Fitting a nanobody to the helices of a metal-sensitive regulator

How does a binder cover greasy side chains that lie among charged ones? That is the problem on this helical face of a metal-sensitive transcriptional regulator from Gammaproteobacteria, where F44, I51 and L72 share a surface with D40, R41 and E52. All structures and changes in binding here are computed, not measured.

The target is: MALRLKRAEGQIRGVLRMMENGDSCNDIAQQLAAARNALDRAFFEMMACRIESEIMTTPSDLEKHERVSEILKVLSKYA

The starting nanobody is: QVQLVETGGGLVQAGGSLRLSCAASGNIPSDAIYGWFRQAPGKQRELVAAIVSESTTNYADSVKGRFTISRDNTKGSVYLQMNSLKPEDTAVYYCAAFGLTDNGRIGAYWGRGTQVTVSS

This is the structural model for those sequences.
């Protein structure tokens, strides 16, 4: 989690340096896409962590299932 | 591009068993989340079972103890073992995978569905 966010932070800083250096829009876009991918990965890992936490810690089986269903709906819509 | 295909549906007598399989046509990461969903006529699609990573699972109360979700990461397959089937289990069953696409965006992949009909 934190390592993926640190990677994204470094990639965003890299984009800013490329903009200051006047690098091509295509090169900047490639680095920006890498940062976006790192953030997407972090978000997916957070949602998977939420599902596991609900399964392990929520005492009601009905409430567990409802919360897992809601998280999966978010993952569907985020796409 | 990932495509999911469900097999194993059909007509079965109450009390019987079926095993649904879901095969991916591409590589799905081992950390993908899988779910089996079902939609009966006139009803909304509902989550039946989910599997997170390799061992963490969740089931709807109506199927708990009768259905088992499992995955085989070496084959890229997901299964739903359905035992002690009841007429109320009659529905179209869909496999879904939630994870990253090959371009790094979060995506959901859905199968076309397979019909399960349980006669009394």

Numbering runs sequentially along each chain, without an antibody scheme. Edits are always in the binder, and each mutant is compared with the parent sequence, the best design so far.

Would making I to L at position 106 and G to L at position 107 improve on the parent sequence? No, it is predicted to be a lateral change. In CDR3, L106 keeps the target's D40, F43 and F44, trades Y78 for L75 and A79, and adds a backbone hydrogen bond to D40. L107, like the glycine, only grazes A79. Neither edit is kept.

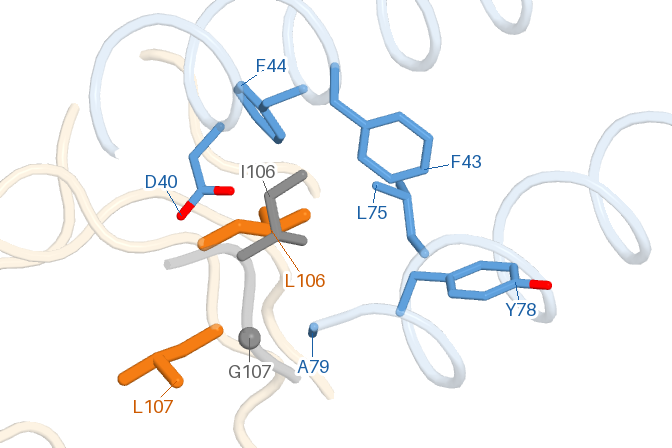
The edits at 106 and 107 near the target's F43, F44 and A79, with old side chains gray, new ones orange and target residues blue. Each close-up shows one of several predicted models, with close polar atoms joined by dashes; some don't hold up in repeat predictions, and the text doesn't count them.

How do I to E at position 33 and N to G at position 103 rate? Very harmful, by prediction, and the mutant cannot be placed reliably. I33 in CDR1 had rested on the target's F44 and A48, and N103 had a backbone hydrogen bond to its N37. A charge on that nonpolar patch is a plausible cause.

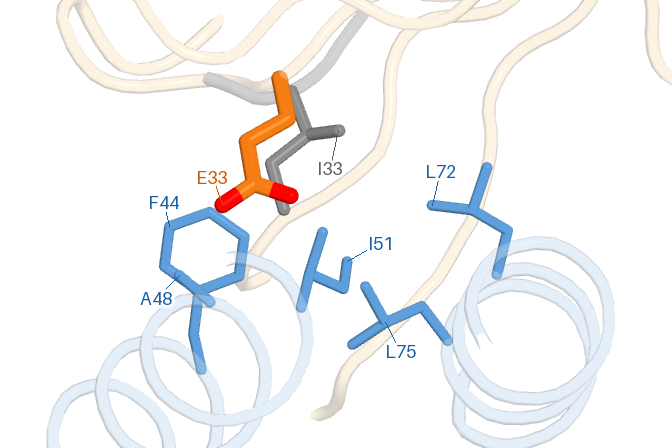
I to E at position 33, laid onto the parent's pose near the target's F44 and A48.

Do I to A at position 33 and G to Q at position 99 make binding better? No, predicted binding is far worse, with no dependable pose. Alanine may be too short to cover the target's F44 and A48, or glutamine may crowd F44, which G99 only brushed.

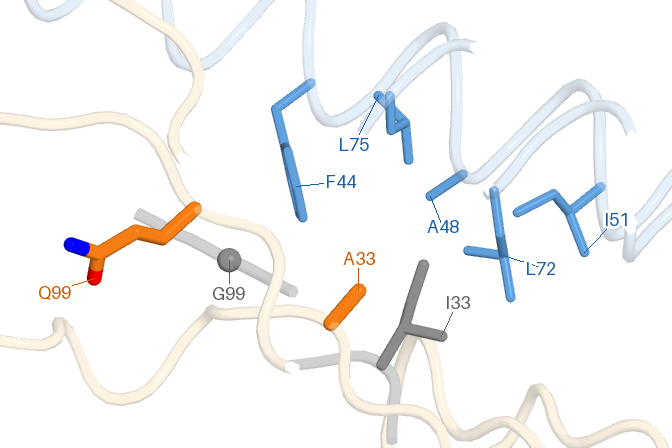
I to A at position 33 and G to Q at position 99, near the target's F44 and A48.

May I ask whether F to Y at position 98 and N to T at position 103 are bad news? Neither good nor bad, the prediction says. Tyrosine keeps an aromatic ring against the target's L72 and L75. T103 loses the backbone bond to N37, with little net effect.

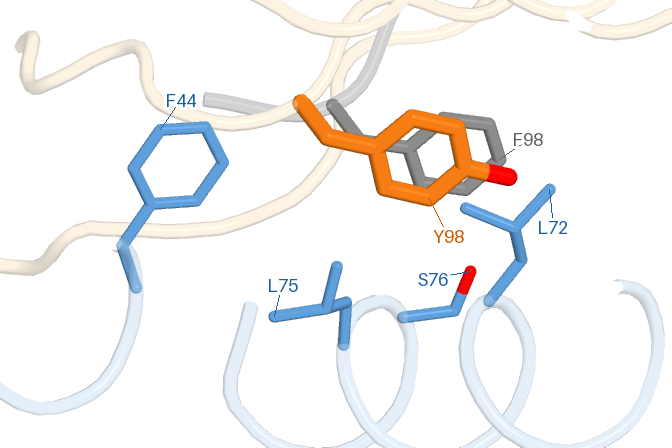
F to Y at position 98, beside the target's L72 and L75.

Would it be a step up to pair F to Y at position 98 with N to G at position 103? No, the modelled move is sideways. Y98 again lies on the target's L72 and L75, while G103 makes no lasting contact and the binder's L100 slips off D40. The starting design remains the parent sequence.

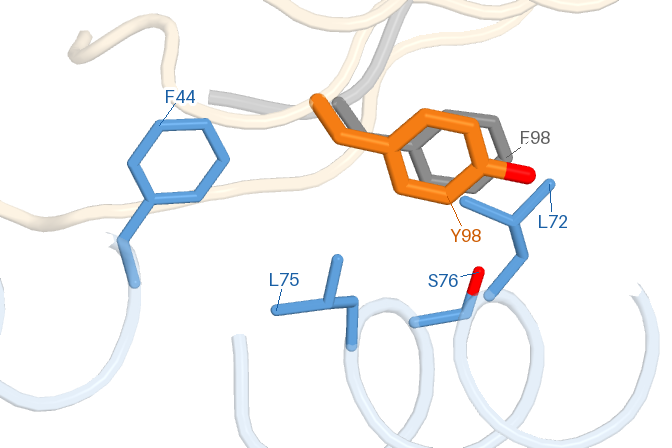
F to Y at position 98, with the target's F44, L72, L75 and S76.

What is the verdict on D to G at position 31 and F to L at position 98? Harmful, most likely, and the computed pose is uncertain. Glycine cannot form D31's salt bridge with the target's R41, and leucine offers L72 and L75 less surface than a ring. Either could be responsible.

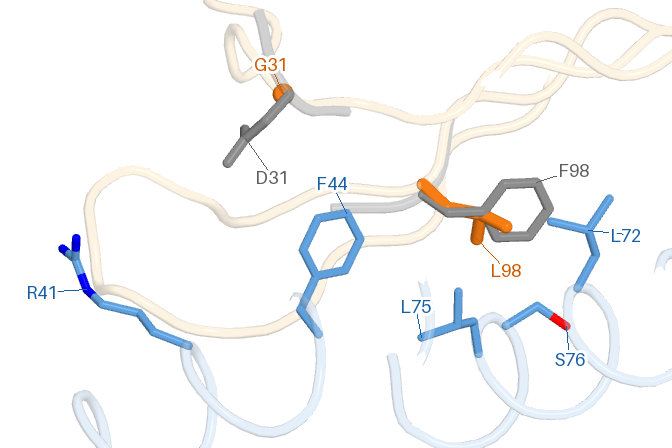
D to G at position 31 and F to L at position 98, with the target's R41, L72 and L75.

Does binding improve with D to Q at position 31 and I to L at position 33? No, it is predicted to be worse. L33 holds the target's F44 and A48 and adds L72, which the binder's F37 also reaches. But Q31 gives up the R41 salt bridge and merely skims F44, suggesting that the extra packing does not repay the lost charge pair.

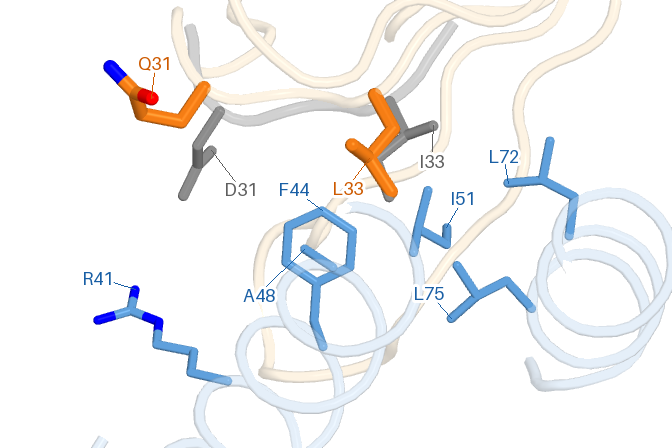
D to Q at position 31 and I to L at position 33, near the target's R41, F44 and A48.

Are L to I at position 100 and N to G at position 103 bad news? No, they are predicted to be good news, and this mutant becomes the parent sequence. I100 keeps the target's D40 and R41 and adds F44, perhaps because its branch sits closer to the backbone. G103 preserves the backbone bond to N37, and the binder's I106 gains one to D40. Neither edit is tested alone.

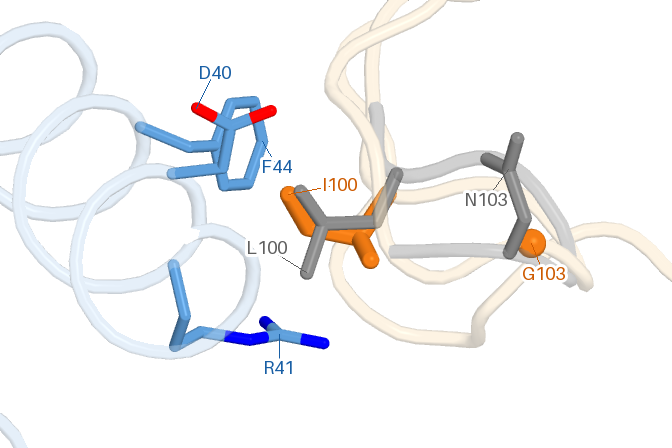
L to I at position 100 and N to G at position 103, with the target's D40, R41 and F44.

Would we gain by making N to V at position 58 and I to L at position 100? No, a large setback is predicted. V58 in CDR2 still meets the target's I55, H65 and V68 and adds K64, but loses asparagine's hydrogen bond to H65. The binder's Y59 loses its backbone bond to H65 too. Leucine, back at 100, lets go of F44, so both ends of the interface give something up.

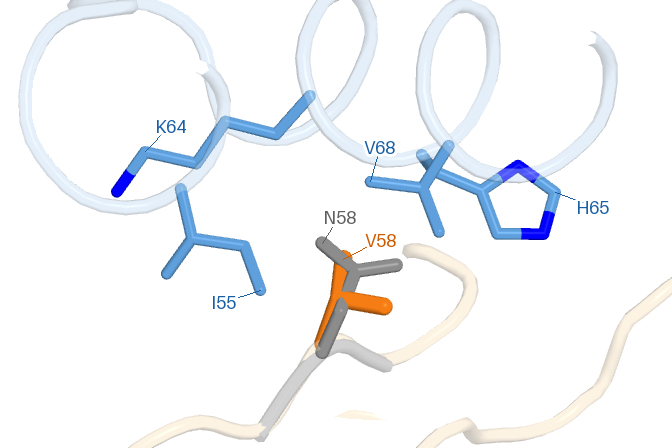
N to V at position 58, among the target's I55, K64, H65 and V68.

How would you rate F to D at position 98 and R to Y at position 105? Very harmful, according to the model, which finds no convincing pose. Aspartate brings charge where a ring covered the target's L72 and L75, and tyrosine cannot replace R105's salt bridge with D40. Both are plausible costs.

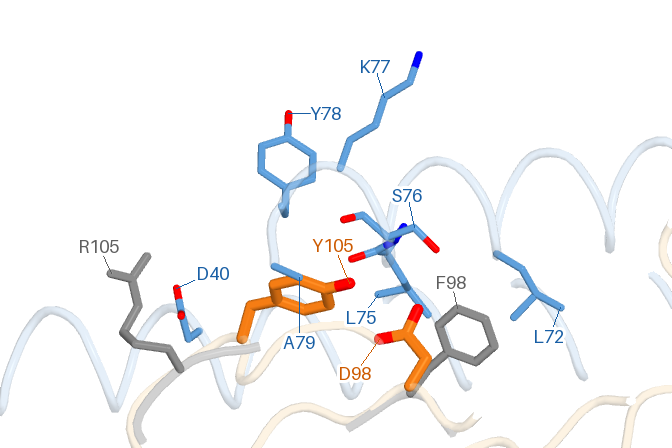
F to D at position 98 and R to Y at position 105, laid onto the parent's pose near the target's D40, L72 and L75.

Quickly, do F to Y at position 98 and I to L at position 106 help? Yes, predicted binding goes up, and both are carried forward. Y98 stays on the target's L72 and L75. L106 retains D40, F43 and F44 and extends to L75 and A79, possibly joining the two hydrophobic patches. Each edit appeared earlier in mutants that changed little, so the benefit may depend on the accompanying residues.

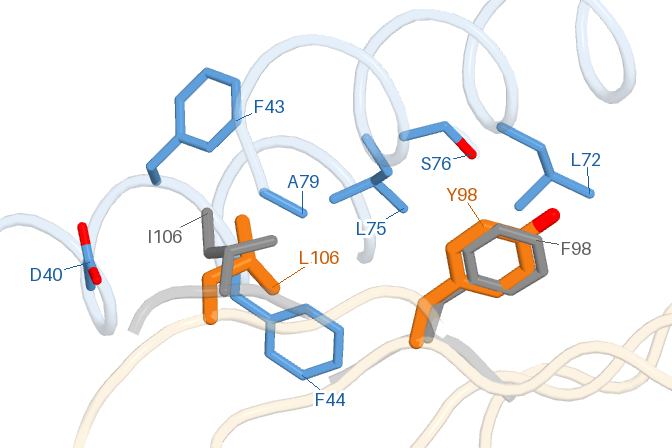
F to Y at position 98 and I to L at position 106, with the target's F43, F44, L75 and A79.

Should we worry about G to R at position 104 and G to Q at position 107? Yes, they are very bad news in the prediction. R104 finds no stable partner where glycine brushed the target's N37 and D40, and Q107 still hardly reaches A79. The binder's G103 loses its bond to N37 and L106 leaves L75, hinting that the loop's shape relies on at least one of these glycines.

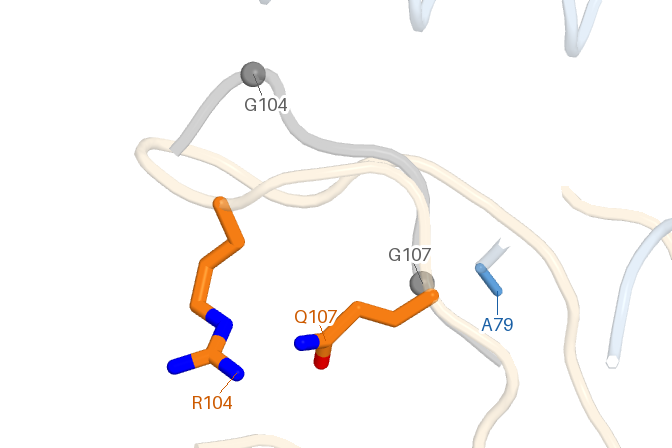
G to R at position 104 and G to Q at position 107, with the old binder laid onto the new pose near the target's A79.

Would P to S at position 29 and V to L at position 52 give a better design? Yes, an improvement is predicted, and this is the new parent sequence. S29 in CDR1 comes just within reach of the target's R41, where proline had no regular contact. In CDR2, L52 keeps I51 and exchanges E52 for A48, arguably a better neighbour for a hydrocarbon. The gain comes although the binder's T56 leaves I55 and I100 leaves D40.

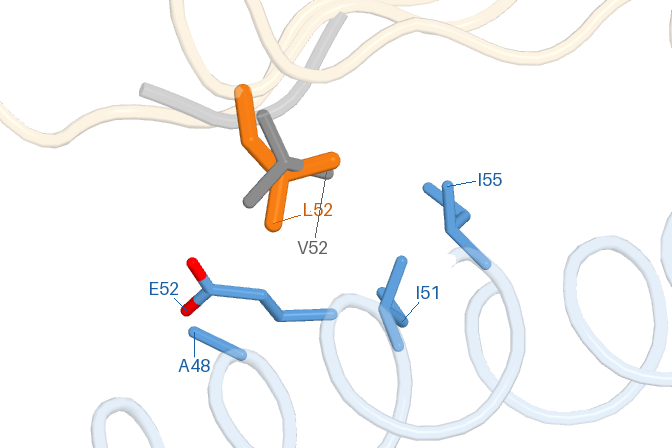
V to L at position 52, with the target's A48, I51, E52 and I55.

How do L to F at position 52 and I to V at position 100 fare? They are expected to be harmful. F52 keeps the target's I51 and reaches I55 and V68, but abandons A48. The binder's I33 also loses A48, and N58 loses I55, so the ring may be too bulky. V100 retains R41 and F44, though with a smaller side chain.

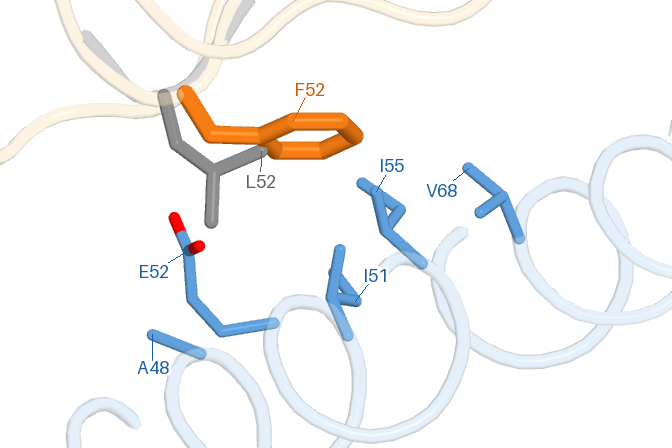
L to F at position 52, with the target's A48, I51, I55 and V68.

Is binding any better with E to S at position 54 and T to S at position 56? No, predicted binding stays about the same. Both serines hydrogen-bond to the target's E52, and S56 rests on I55, where the old residues made little contact. Perhaps these bonds only replace ones to water. The edits are dropped.

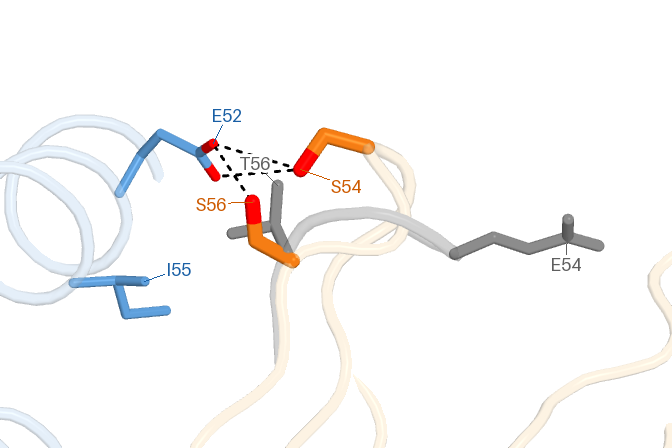
E to S at position 54 and T to S at position 56, beside the target's E52 and I55.

If I may, are A to P at position 50 and N to V at position 58 bad news? Neither good nor bad, as modelled, and neither is kept. P50 settles on the target's V68, which alanine only grazed, and the binder's T56 regains I55. V58 again adds K64, while the bonds from positions 58 and 59 to H65 disappear. New packing may offset them, so valine here is not always part of a setback.

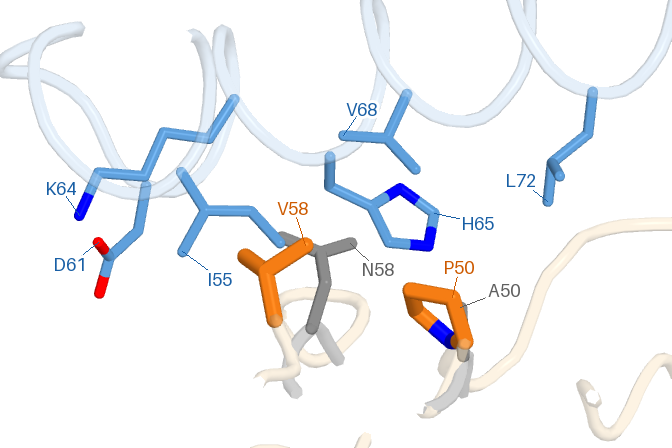
A to P at position 50 and N to V at position 58, near the target's H65 and V68.

Would the parent sequence benefit from L to A at position 52 and R to I at position 105? No, the prediction is a large setback, without a trustworthy pose. Alanine would cover less of the target's A48 and I51. Isoleucine relieves R105's closeness to the like-charged R36 but forfeits the D40 salt bridge. The blame cannot be divided.

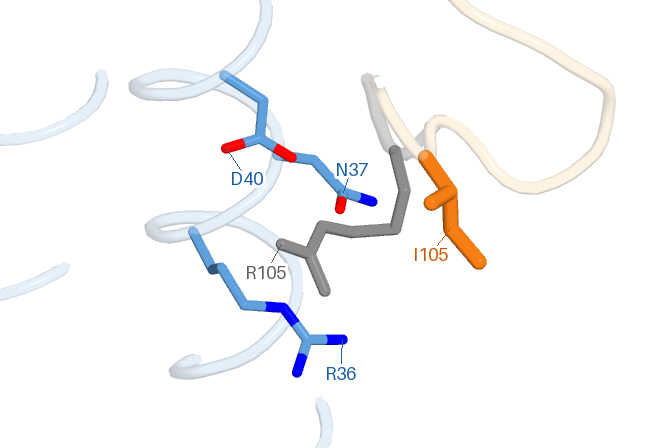
R to I at position 105, laid onto the parent's pose near the target's R36, N37 and D40.

The best design overall carries S29, L52, Y98, I100, G103 and L106. It is predicted to bind far better than the start, with a confidently modelled interface.

Its sequence is: QVQLVETGGGLVQAGGSLRLSCAASGNISSDAIYGWFRQAPGKQRELVAAILSESTTNYADSVKGRFTISRDNTKGSVYLQMNSLKPEDTAVYYCAAYGITDGGRLGAYWGRGTQVTVSS

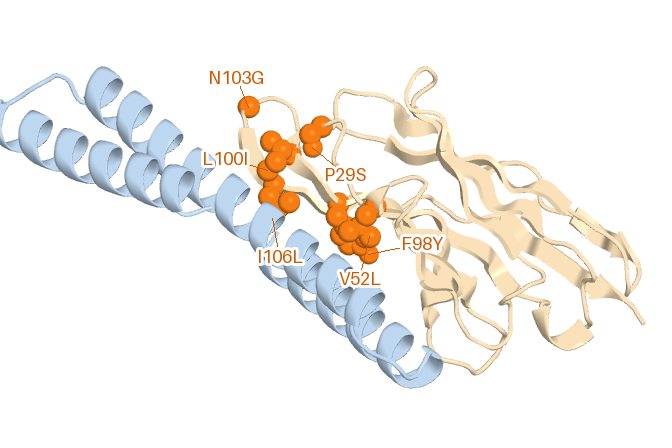
The whole final complex, with the target pale blue, the binder pale orange and the changed side chains as orange spheres.

So what does this target want from a binder? The predictions favor aliphatic side chains on its hydrophobic patches: the binder's I33 on F44 and A48, L52 on A48 and I51, I100 on R41 and F44, and L106 on F43, F44 and L75. They favor an aromatic ring at 98 over L72 and L75. Around these, the best design keeps salt bridges from its D31, R105 and K64 to the target's R41, D40 and D61, and holds H65 through framework L47 and CDR2's N58 and Y59.

With the caution that edits came in pairs, the predictions argue against acidic residues at 33 or 98, alanine at 33 or 52, a ring at 52, losing the charge at 31 or 105, and replacing both glycines at 104 and 107.